Mutational analysis of a nanobody against a winged helix-turn-helix protein

The starting design is a 121-residue nanobody that sits across loops and helices of a winged helix-turn-helix domain-containing protein from Nonomuraea ferruginea. None of the binders here has been made or tested; all structures and binding effects are computed.

Target sequence: MIDYSSGVPVYRQVAAAIRDDITAGRYRPGAWLPSESQLSQMYEVGRDTVREALAHLRAEGRITTVRKRGSMVATEPTREPHHVPGGARVITRMPTPDERRDPAFRS

Starting nanobody sequence: DVQLQESGGGSVQAGGSLTLSCTASGLTSNNYITGWYRQAPGKERELIATIIWDGYTRYKDSVQGRFIITRDNTGDNTKSTVTLQMNRLKPEDTAVYYCNTMDLEYGENTWGQGTRVTVSS

Here is the predicted structure of the unmutated complex.
């Protein structure tokens, strides 16, 4: 619920609500968020307010925006356990769909 | 492919009740939001209720307390039925009601064809 009397900017309240849904697991790492139009309707705020909220979440590293597709919940680094016994390896970040054109990550 | 079948629309007098159903088939994940939208003549389509895959619900203020969205999953992850129970209907509830499923895994939206609800005074 947006509290217009709280002194907190509306876009920050929307960002917090989306962040809460991410933290609760309703929007999972790597999943898409509802569209800007849908978020606007869900929170009953204007499209510009939604864009500001999403920009705030992007700056926090919570989401990534994919042009012409929408916003996706950021993936946390996921370990790929080192298979060699006695050797430990810190898992690196999960690559995005096109992390990069690194041939070692294959195609 | 996800397919949606809506049913339950019709005409009632003010104060009456109707139950709308939306059956989704071909779901490829359990990570989705189902929503009911409505569009009155000359108005933009508006979201009135949602239910997320984990059962979390939201309602537009104008229907809060009168409409109830529920979901029945049969344990088959490819199929879901979402129901909108509409009570104490008012003439301003007259609209075409659309079911929407948003797949959060793939970022895809599917819409039903709509079912008409008419509430006469």
């Amino acid at each position: 619920m947006i509290d217009y009397s709280s002194g907190v900017p509306v876009y920050r309240q929307v960002a917090a609500a989306i962040r809460d849904d991410i933290t609760a697991g309703r929007y999972r790492p790597g999943a898409w968020l509802p569209s800007e139009s849908q978020l606007s309707q869900m929170y009953e705020v204007g499209r510009d307010t939604v864009r500001e909220a999403l920009a705030h979440l992007r700056a926090e590293g919570r989401i990534t925006t994919v042009r012409k597709r929408g916003s996706m919940v950021a993936t946390e680094p996921t370990r790929e356990p080192h298979h060699v016994p006695g050797g430990a390896r810190v898992i690196t970040r999960m690559p995005t769909p096109d992390e990069r054109r690194d041939p070692a990550f294959r195609s | 492919d996800v397919q949606l079948q809506e049913s339950g629309g019709g005409s009632v007098q003010a104060g009456g009740s109707l139950t709308l159903s939306c059956t989704a088939s071909g779901l490829t994940s359990n990570n989705y939001i189902t929503g009911w939208y409505r569009q009155a003549p000359g108005k933009e389509r508006e979201l009135i209720a949602t239910i997320i895959w984990d059962g979390y619900t939201r309602y537009k203020d104008s229907v809060q307390g009168r409409f109830i969205i529920t979901r029945d999953n049969t344990g088959d992850n490819t199929k879901s039925t979402v129901t909108l129970q509409m009570n104490r209907l008012k003439p301003e509830d007259t609209a075409v009601y659309y079911c929407n499923t948003m797949d959060l895994e793939y970022g895809e939206n599917t819409w039903g064809q709509g079912t008409r609800v008419t509430v006469s005074s």

Numbering is sequential along each chain and follows no antibody scheme. Of the binder's three variable loops, CDR1 rests on target Arg28, while CDR2 gathers around target Arg26 and forms a salt bridge with Asp21. CDR3 lies against target Tyr27 and Pro34 and hydrogen-bonds to Trp32, Gln38 and Arg69. The framework meets target Gln41, Met42 and Glu44. Each variant is built from, and compared with, the best design so far, called the reference.

Introducing tyrosine 106 to aspartate and glycine 107 to leucine leaves predicted affinity about unchanged. Binder Asp106 retains the hydrogen bond to target Arg69, which uses the binder's backbone and so need not depend on the side chain. Leu107 packs against target Trp32, which glycine only grazes, but the added contact brings no net gain, and neither mutation is kept.

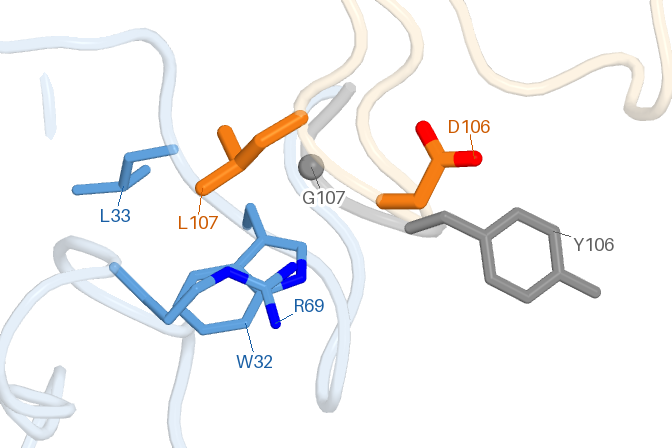
Tyrosine 106 to aspartate and glycine 107 to leucine, with old side chains in gray, new ones in orange, and target Trp32, Leu33 and Arg69 in blue. In every panel, a dashed line is a polar contact in that particular model; the discussion ignores those that don't recur across predictions.

With glutamate 105 to tyrosine and glycine 107 to methionine, modelled engagement of the target wanes. Both original residues merely brush target Trp32, whereas Tyr105 rests on target Ala31 and Met107 on target Trp32 and Arg69. These fuller contacts do not explain the decline. The starting design remains the reference.

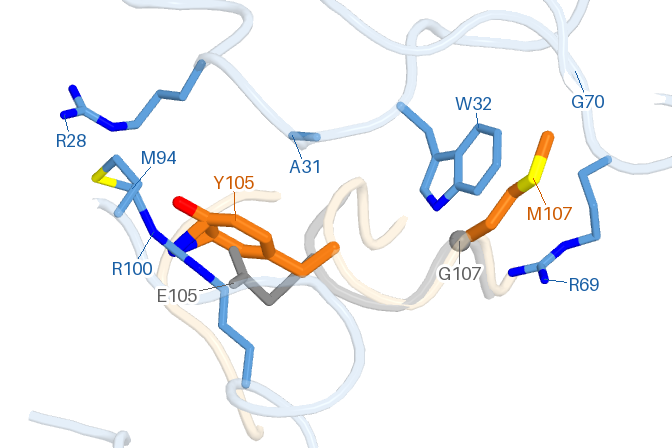
Glutamate 105 to tyrosine and glycine 107 to methionine near target Ala31, Trp32 and Arg69, with the old binder laid onto the new pose.

In silico, the affinity of the tyrosine 106 to phenylalanine variant is on par with the reference. The backbone hydrogen bond to target Arg69 again survives, and the tyrosine hydroxyl appears dispensable. The mutation is not carried forward.

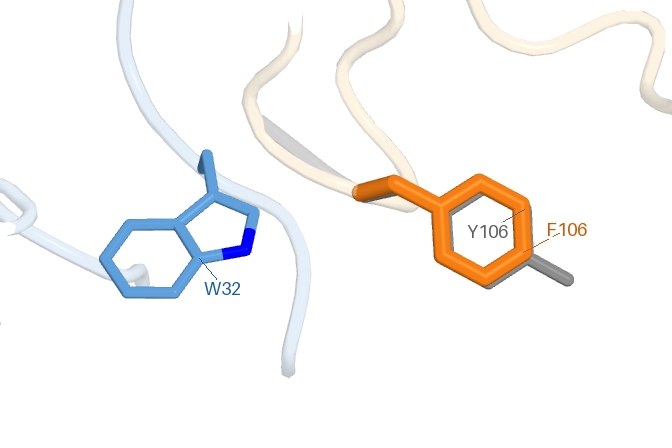
Tyrosine 106 to phenylalanine beside target Trp32.

Computationally, the binder carrying isoleucine 52 to glutamate, tryptophan 53 to glutamine, arginine 58 to lysine and glutamate 105 to valine binds less favorably than the reference. Glu52 still lies against target Arg26 but brings a negative charge near target Asp21. Gln53 gives up the tryptophan's packing on target Arg26 and Arg28 and its hydrogen bond to the Arg26 backbone. Lys58 preserves the salt bridge to Asp21, and Val105 stays peripheral. Charge repulsion and lost packing are both plausible causes, and the set is discarded.

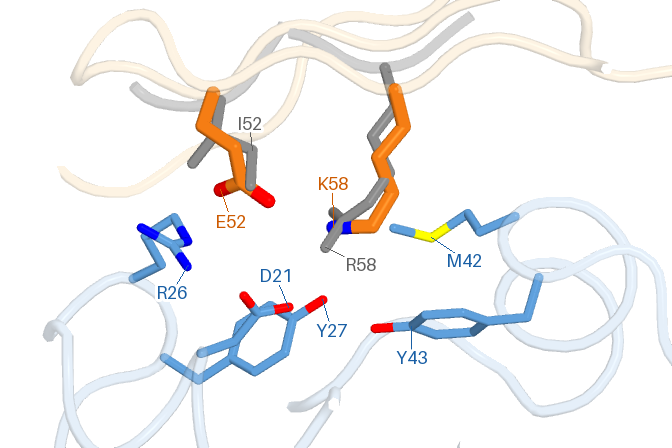
Isoleucine 52 to glutamate and arginine 58 to lysine among target Asp21, Arg26, Tyr27, Met42 and Tyr43.

After asparagine 100 to aspartate and leucine 104 to glutamate, predicted binding is greatly reduced. In the reference, Asn100 lightly touches target Gln38, while Leu104 packs against target Tyr27 and pairs its backbone with that of target Trp32. The variant cannot be placed reliably, so its contacts are unknown. Partly burying new negative charges may be costly, and both mutations are dropped.

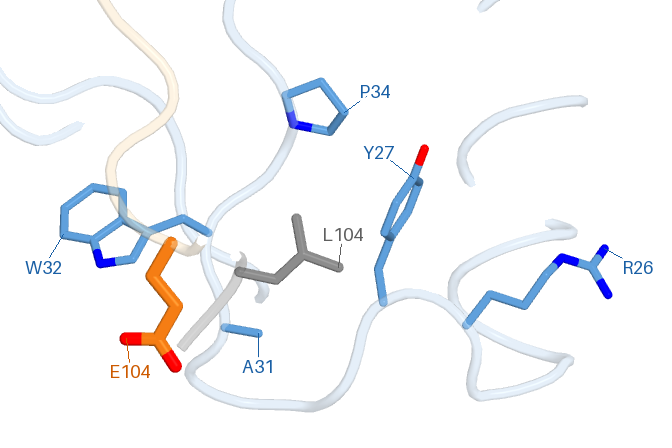
Leucine 104 to glutamate near target Tyr27, Trp32 and Pro34, with the variant laid onto the earlier design's pose.

Introducing asparagine 31 to aspartate and leucine 104 to alanine sharply decreases predicted affinity. Asp31 replaces packing on target Arg28 with a salt bridge, and Ala104 holds the backbone bond to target Trp32 but no longer reaches target Tyr27. The new ion pair may be a poor trade for the lost packing, although the two mutations cannot be separated here. Neither is kept.

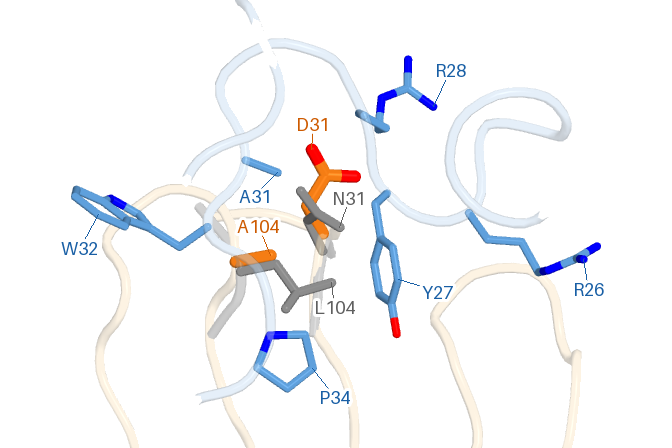
Asparagine 31 to aspartate and leucine 104 to alanine with target Tyr27, Arg28 and Trp32.

With tyrosine 56 to threonine and tyrosine 106 to histidine, modelled engagement intensifies. The smaller Thr56 lies against target Arg26 as the tyrosine does. His106 only skims target Trp32 and Arg69 in this model, without the earlier backbone bond. The contacts offer no clear reason for the gain, and both mutations enter the reference.

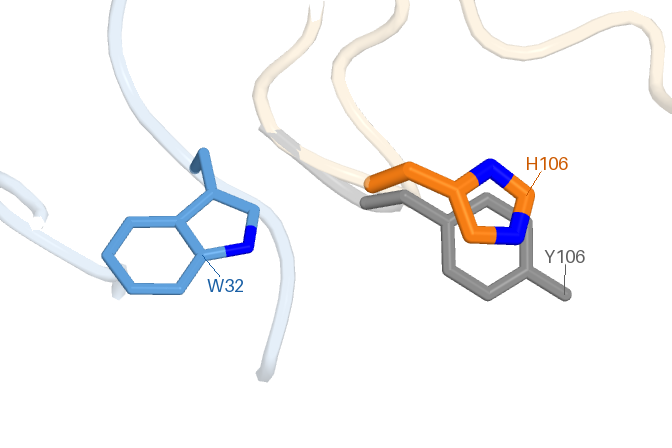
Tyrosine 106 to histidine beside target Trp32.

In silico, a variant combining asparagine 30 to leucine, asparagine 31 to tyrosine, aspartate 54 to glutamate and arginine 58 to histidine falls far below the reference in affinity. Leu30 loses a hydrogen bond to target Arg28, Glu54 loses the salt bridge to target Arg26, and His58 lacks the arginine's packing on target Met42 and Tyr43. Tyr31 adds hydrogen bonds to the target backbone at Arg26 and Arg28, but the unchanged binder residues Trp53, Thr56 and Lys60 all shed contacts. Position 54 illustrates that conserving a charge does not guarantee its salt bridge. The reference stands.

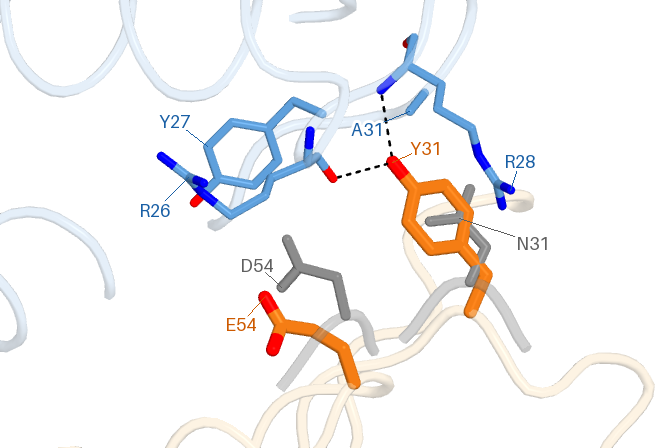
Asparagine 31 to tyrosine and aspartate 54 to glutamate with target Arg26, Tyr27, Arg28 and Ala31.

Computationally, the binder carrying tryptophan 53 to histidine binds more favorably than the reference. His53 keeps the packing on target Arg26 and Arg28 and the hydrogen bond to the Arg26 backbone, and adds a hydrogen bond to Arg28. Neighboring Ile52 now reaches target Tyr27. A compact ring that can both donate and accept hydrogen bonds probably suits this arginine-rich loop better than the bulky indole. His53 is carried forward.

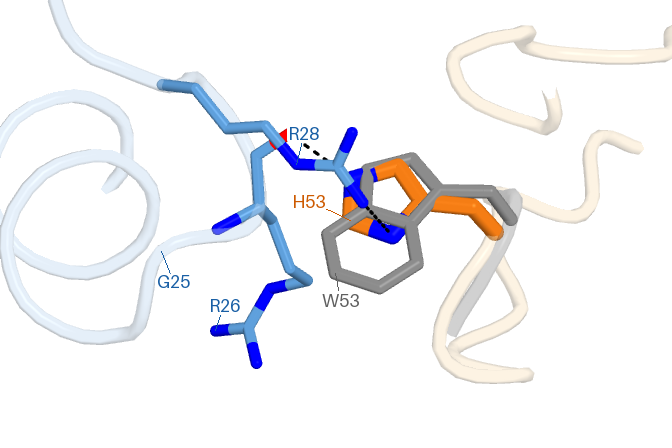
Tryptophan 53 to histidine against target Gly25, Arg26 and Arg28.

After asparagine 30 to arginine, histidine 53 to tryptophan, threonine 56 to tyrosine and histidine 106 to tyrosine, predicted binding is much reduced. This variant amounts to the starting design with Arg30. Binder positions 30 and 53 both lose their hydrogen bonds to target Arg28, and Lys60 loses its salt bridge to target Glu44. Tyr56 still rests on target Arg26, while Tyr106 makes only glancing contact. Undoing the earlier gains probably contributes, as may placing a positive charge near Arg28. The variant is set aside.

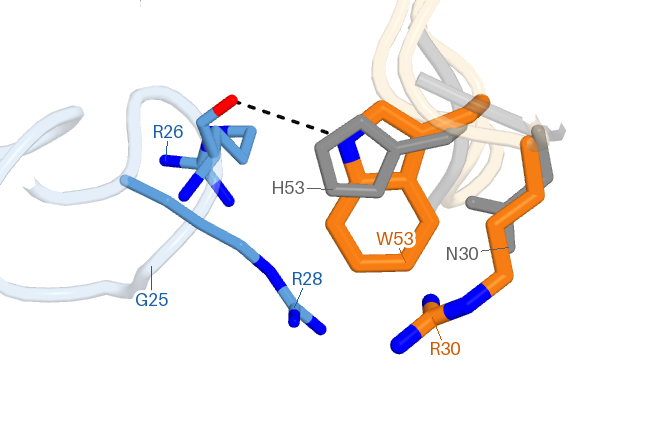
Histidine 53 to tryptophan and asparagine 30 to arginine near target Gly25, Arg26 and Arg28.

Introducing isoleucine 52 to phenylalanine, histidine 53 to glutamine, methionine 102 to asparagine and glutamate 105 to aspartate increases predicted affinity. Phe52 takes over the packing on target Arg26 and Tyr27, where an aromatic face is a natural partner for both a guanidinium group and another ring. Asn102 exchanges packing on target Pro34 and Gln38 for a hydrogen bond to Gln38, and Thr56 gains one to Arg26. Gln53 gives up the histidine's hydrogen bonds and packing, and Asp105 remains marginal. The gains presumably outweigh the losses, though no single mutation can be credited. All four join the reference.

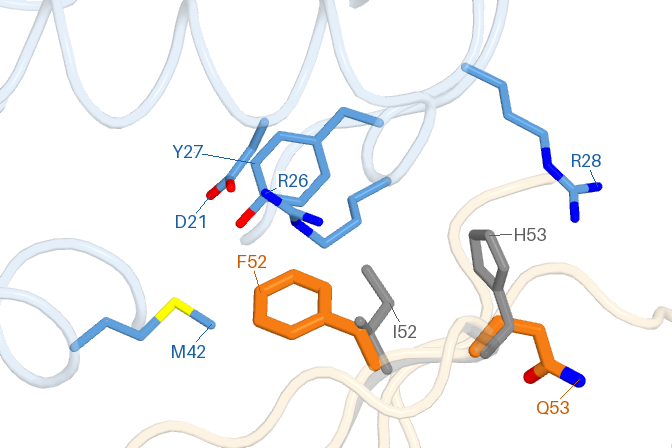
Isoleucine 52 to phenylalanine and histidine 53 to glutamine near target Arg26, Tyr27 and Arg28, with the old binder laid onto the new pose.

With asparagine 31 to leucine and leucine 104 to isoleucine, modelled engagement persists essentially unchanged. Leu31 rests on target Arg28 as asparagine does. Ile104 preserves the contacts with target Tyr27 and Trp32 and also reaches Ala31. Binder Asp105 gains a salt bridge to Arg28 while Asn102 loses its bond to target Gln38, changes that may offset each other. The reference is retained.

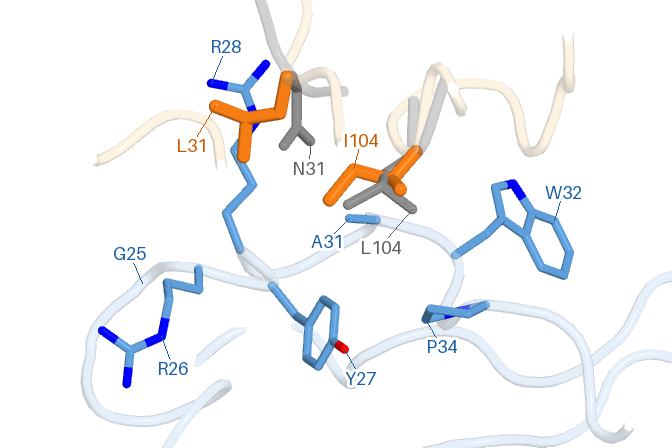
Asparagine 31 to leucine and leucine 104 to isoleucine with target Tyr27, Arg28, Ala31 and Trp32.

In silico, the affinity of the variant with leucine 104 to valine and asparagine 109 to tryptophan declines steeply. Val104 keeps the backbone bond to target Trp32 but falls short of target Tyr27. Trp109 finds no stable contact, and target Gln38 loses its hydrogen bonds to both binder positions 102 and 109. Disruption of this polar site by a bulky ring is a plausible cause, although valine may contribute. Both mutations are dropped.

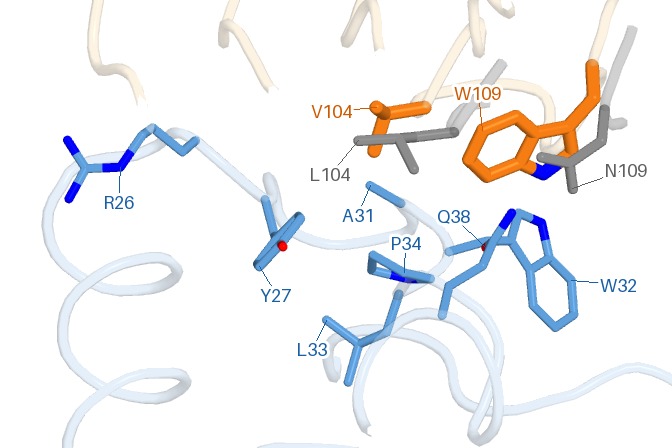
Leucine 104 to valine and asparagine 109 to tryptophan with target Tyr27, Trp32, Pro34 and Gln38.

Computationally, the binder carrying asparagine 30 to aspartate, glutamine 53 to tryptophan, threonine 56 to serine and asparagine 109 to aspartate binds less favorably than the reference. Asp30 turns a hydrogen bond with target Arg28 into a salt bridge, and Trp53 restores packing on target Arg26 and Arg28. However, Ser56 loses the threonine's hydrogen bond and packing on Arg26, binder Asp54 loses its salt bridge there, and Asp109 disengages from target Gln38. These losses appear to dominate, and the set is not kept.

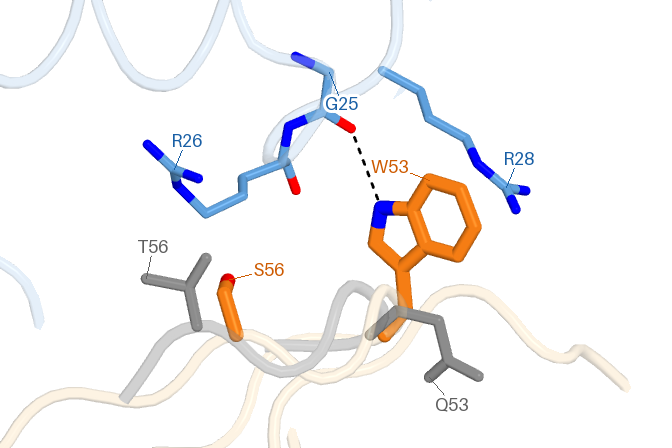
Glutamine 53 to tryptophan and threonine 56 to serine beside target Gly25, Arg26 and Arg28.

After leucine 104 to alanine alone, predicted binding is about unchanged. Ala104 loses the packing on target Tyr27 but keeps the backbone bond to target Trp32, and binder Ile33 now contacts Tyr27, perhaps compensating. The leucine side chain thus seems dispensable in this reference. The earlier large drop involving Ala104 may reflect its partner Asp31 or the different surrounding sequence. Leu104 stays.

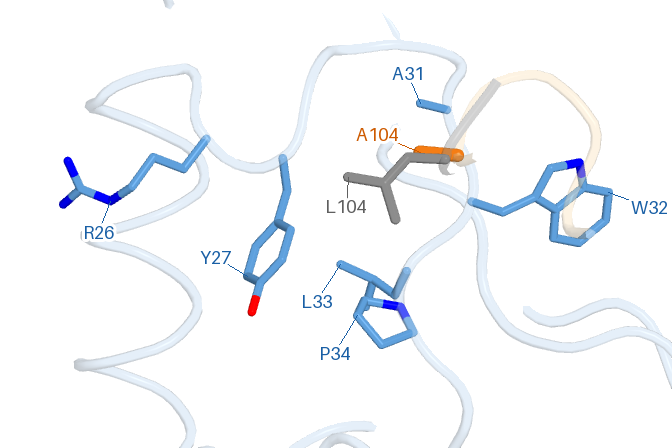
Leucine 104 to alanine among target Tyr27, Ala31, Trp32 and Pro34.

Introducing asparagine 30 to aspartate and leucine 104 to glutamine leaves predicted affinity about the same. Asp30 forms a salt bridge and a backbone hydrogen bond with target Arg28, the asparagine's former partner. Gln104 trades packing on target Tyr27 for a side-chain hydrogen bond to the target Trp32 backbone, with the backbone pairing intact. Framework Lys60 and Asp61 lose their bonds to target Glu44, possibly cancelling any benefit. Neither mutation is adopted.

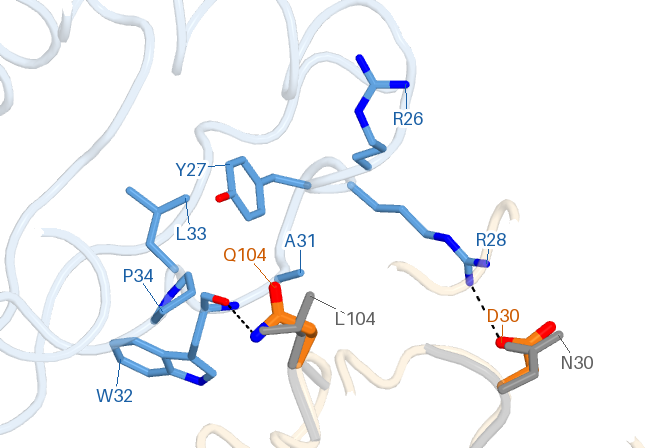
Asparagine 30 to aspartate and leucine 104 to glutamine with target Tyr27, Arg28 and Trp32.

The best design overall carries isoleucine 52 to phenylalanine, tryptophan 53 to glutamine, tyrosine 56 to threonine, methionine 102 to asparagine, glutamate 105 to aspartate and tyrosine 106 to histidine. It is predicted to bind far better than the starting design, and its interface is modelled with confidence.

Final nanobody sequence: DVQLQESGGGSVQAGGSLTLSCTASGLTSNNYITGWYRQAPGKERELIATIFQDGTTRYKDSVQGRFIITRDNTGDNTKSTVTLQMNRLKPEDTAVYYCNTNDLDHGENTWGQGTRVTVSS

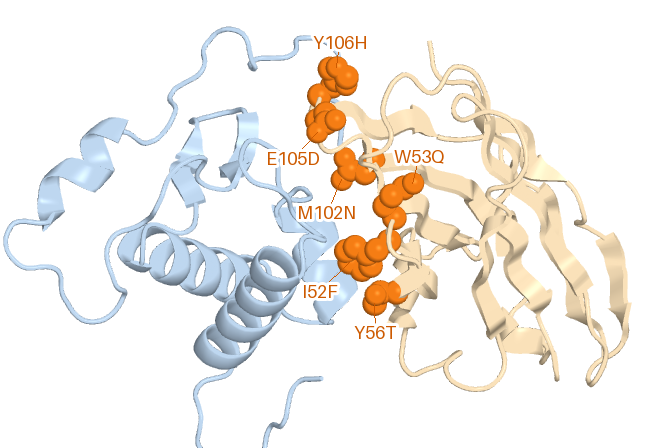
The whole final complex, with the target in pale blue, the binder in pale orange, and side chains that differ from the start as orange spheres.

Taken together, the predictions favor a binder that fits closely around the target loop from Arg26 to Arg28. On the binder, this means an aromatic ring at 52, aspartate at 54 and threonine at 56 around target Arg26, and a short hydrogen-bond acceptor at 30 facing target Arg28. At 53, histidine is favored over tryptophan, and glutamine is accommodated in the final combination. Elsewhere, the favored design offers neutral amides at 102 and 109 to target Gln38, pairs Arg58 and Lys60 with target Asp21 and Glu44, and holds target Gln41 through the backbone of Arg45 and Leu47. Binder position 104 pairs its backbone with target Trp32 and, in the final background, tolerates leucine, isoleucine, alanine or glutamine.

The predictions show no reward for added bulk at binder positions 105 and 107. They disfavor variants with an acidic residue at 52 near target Asp21, acidic residues at both 100 and 104, aspartate at 31 with alanine at 104, leucine or arginine at 30, or tryptophan or aspartate at 109. Most of these preferences come from mutations made together, so they are firmer for the combinations than for any one residue.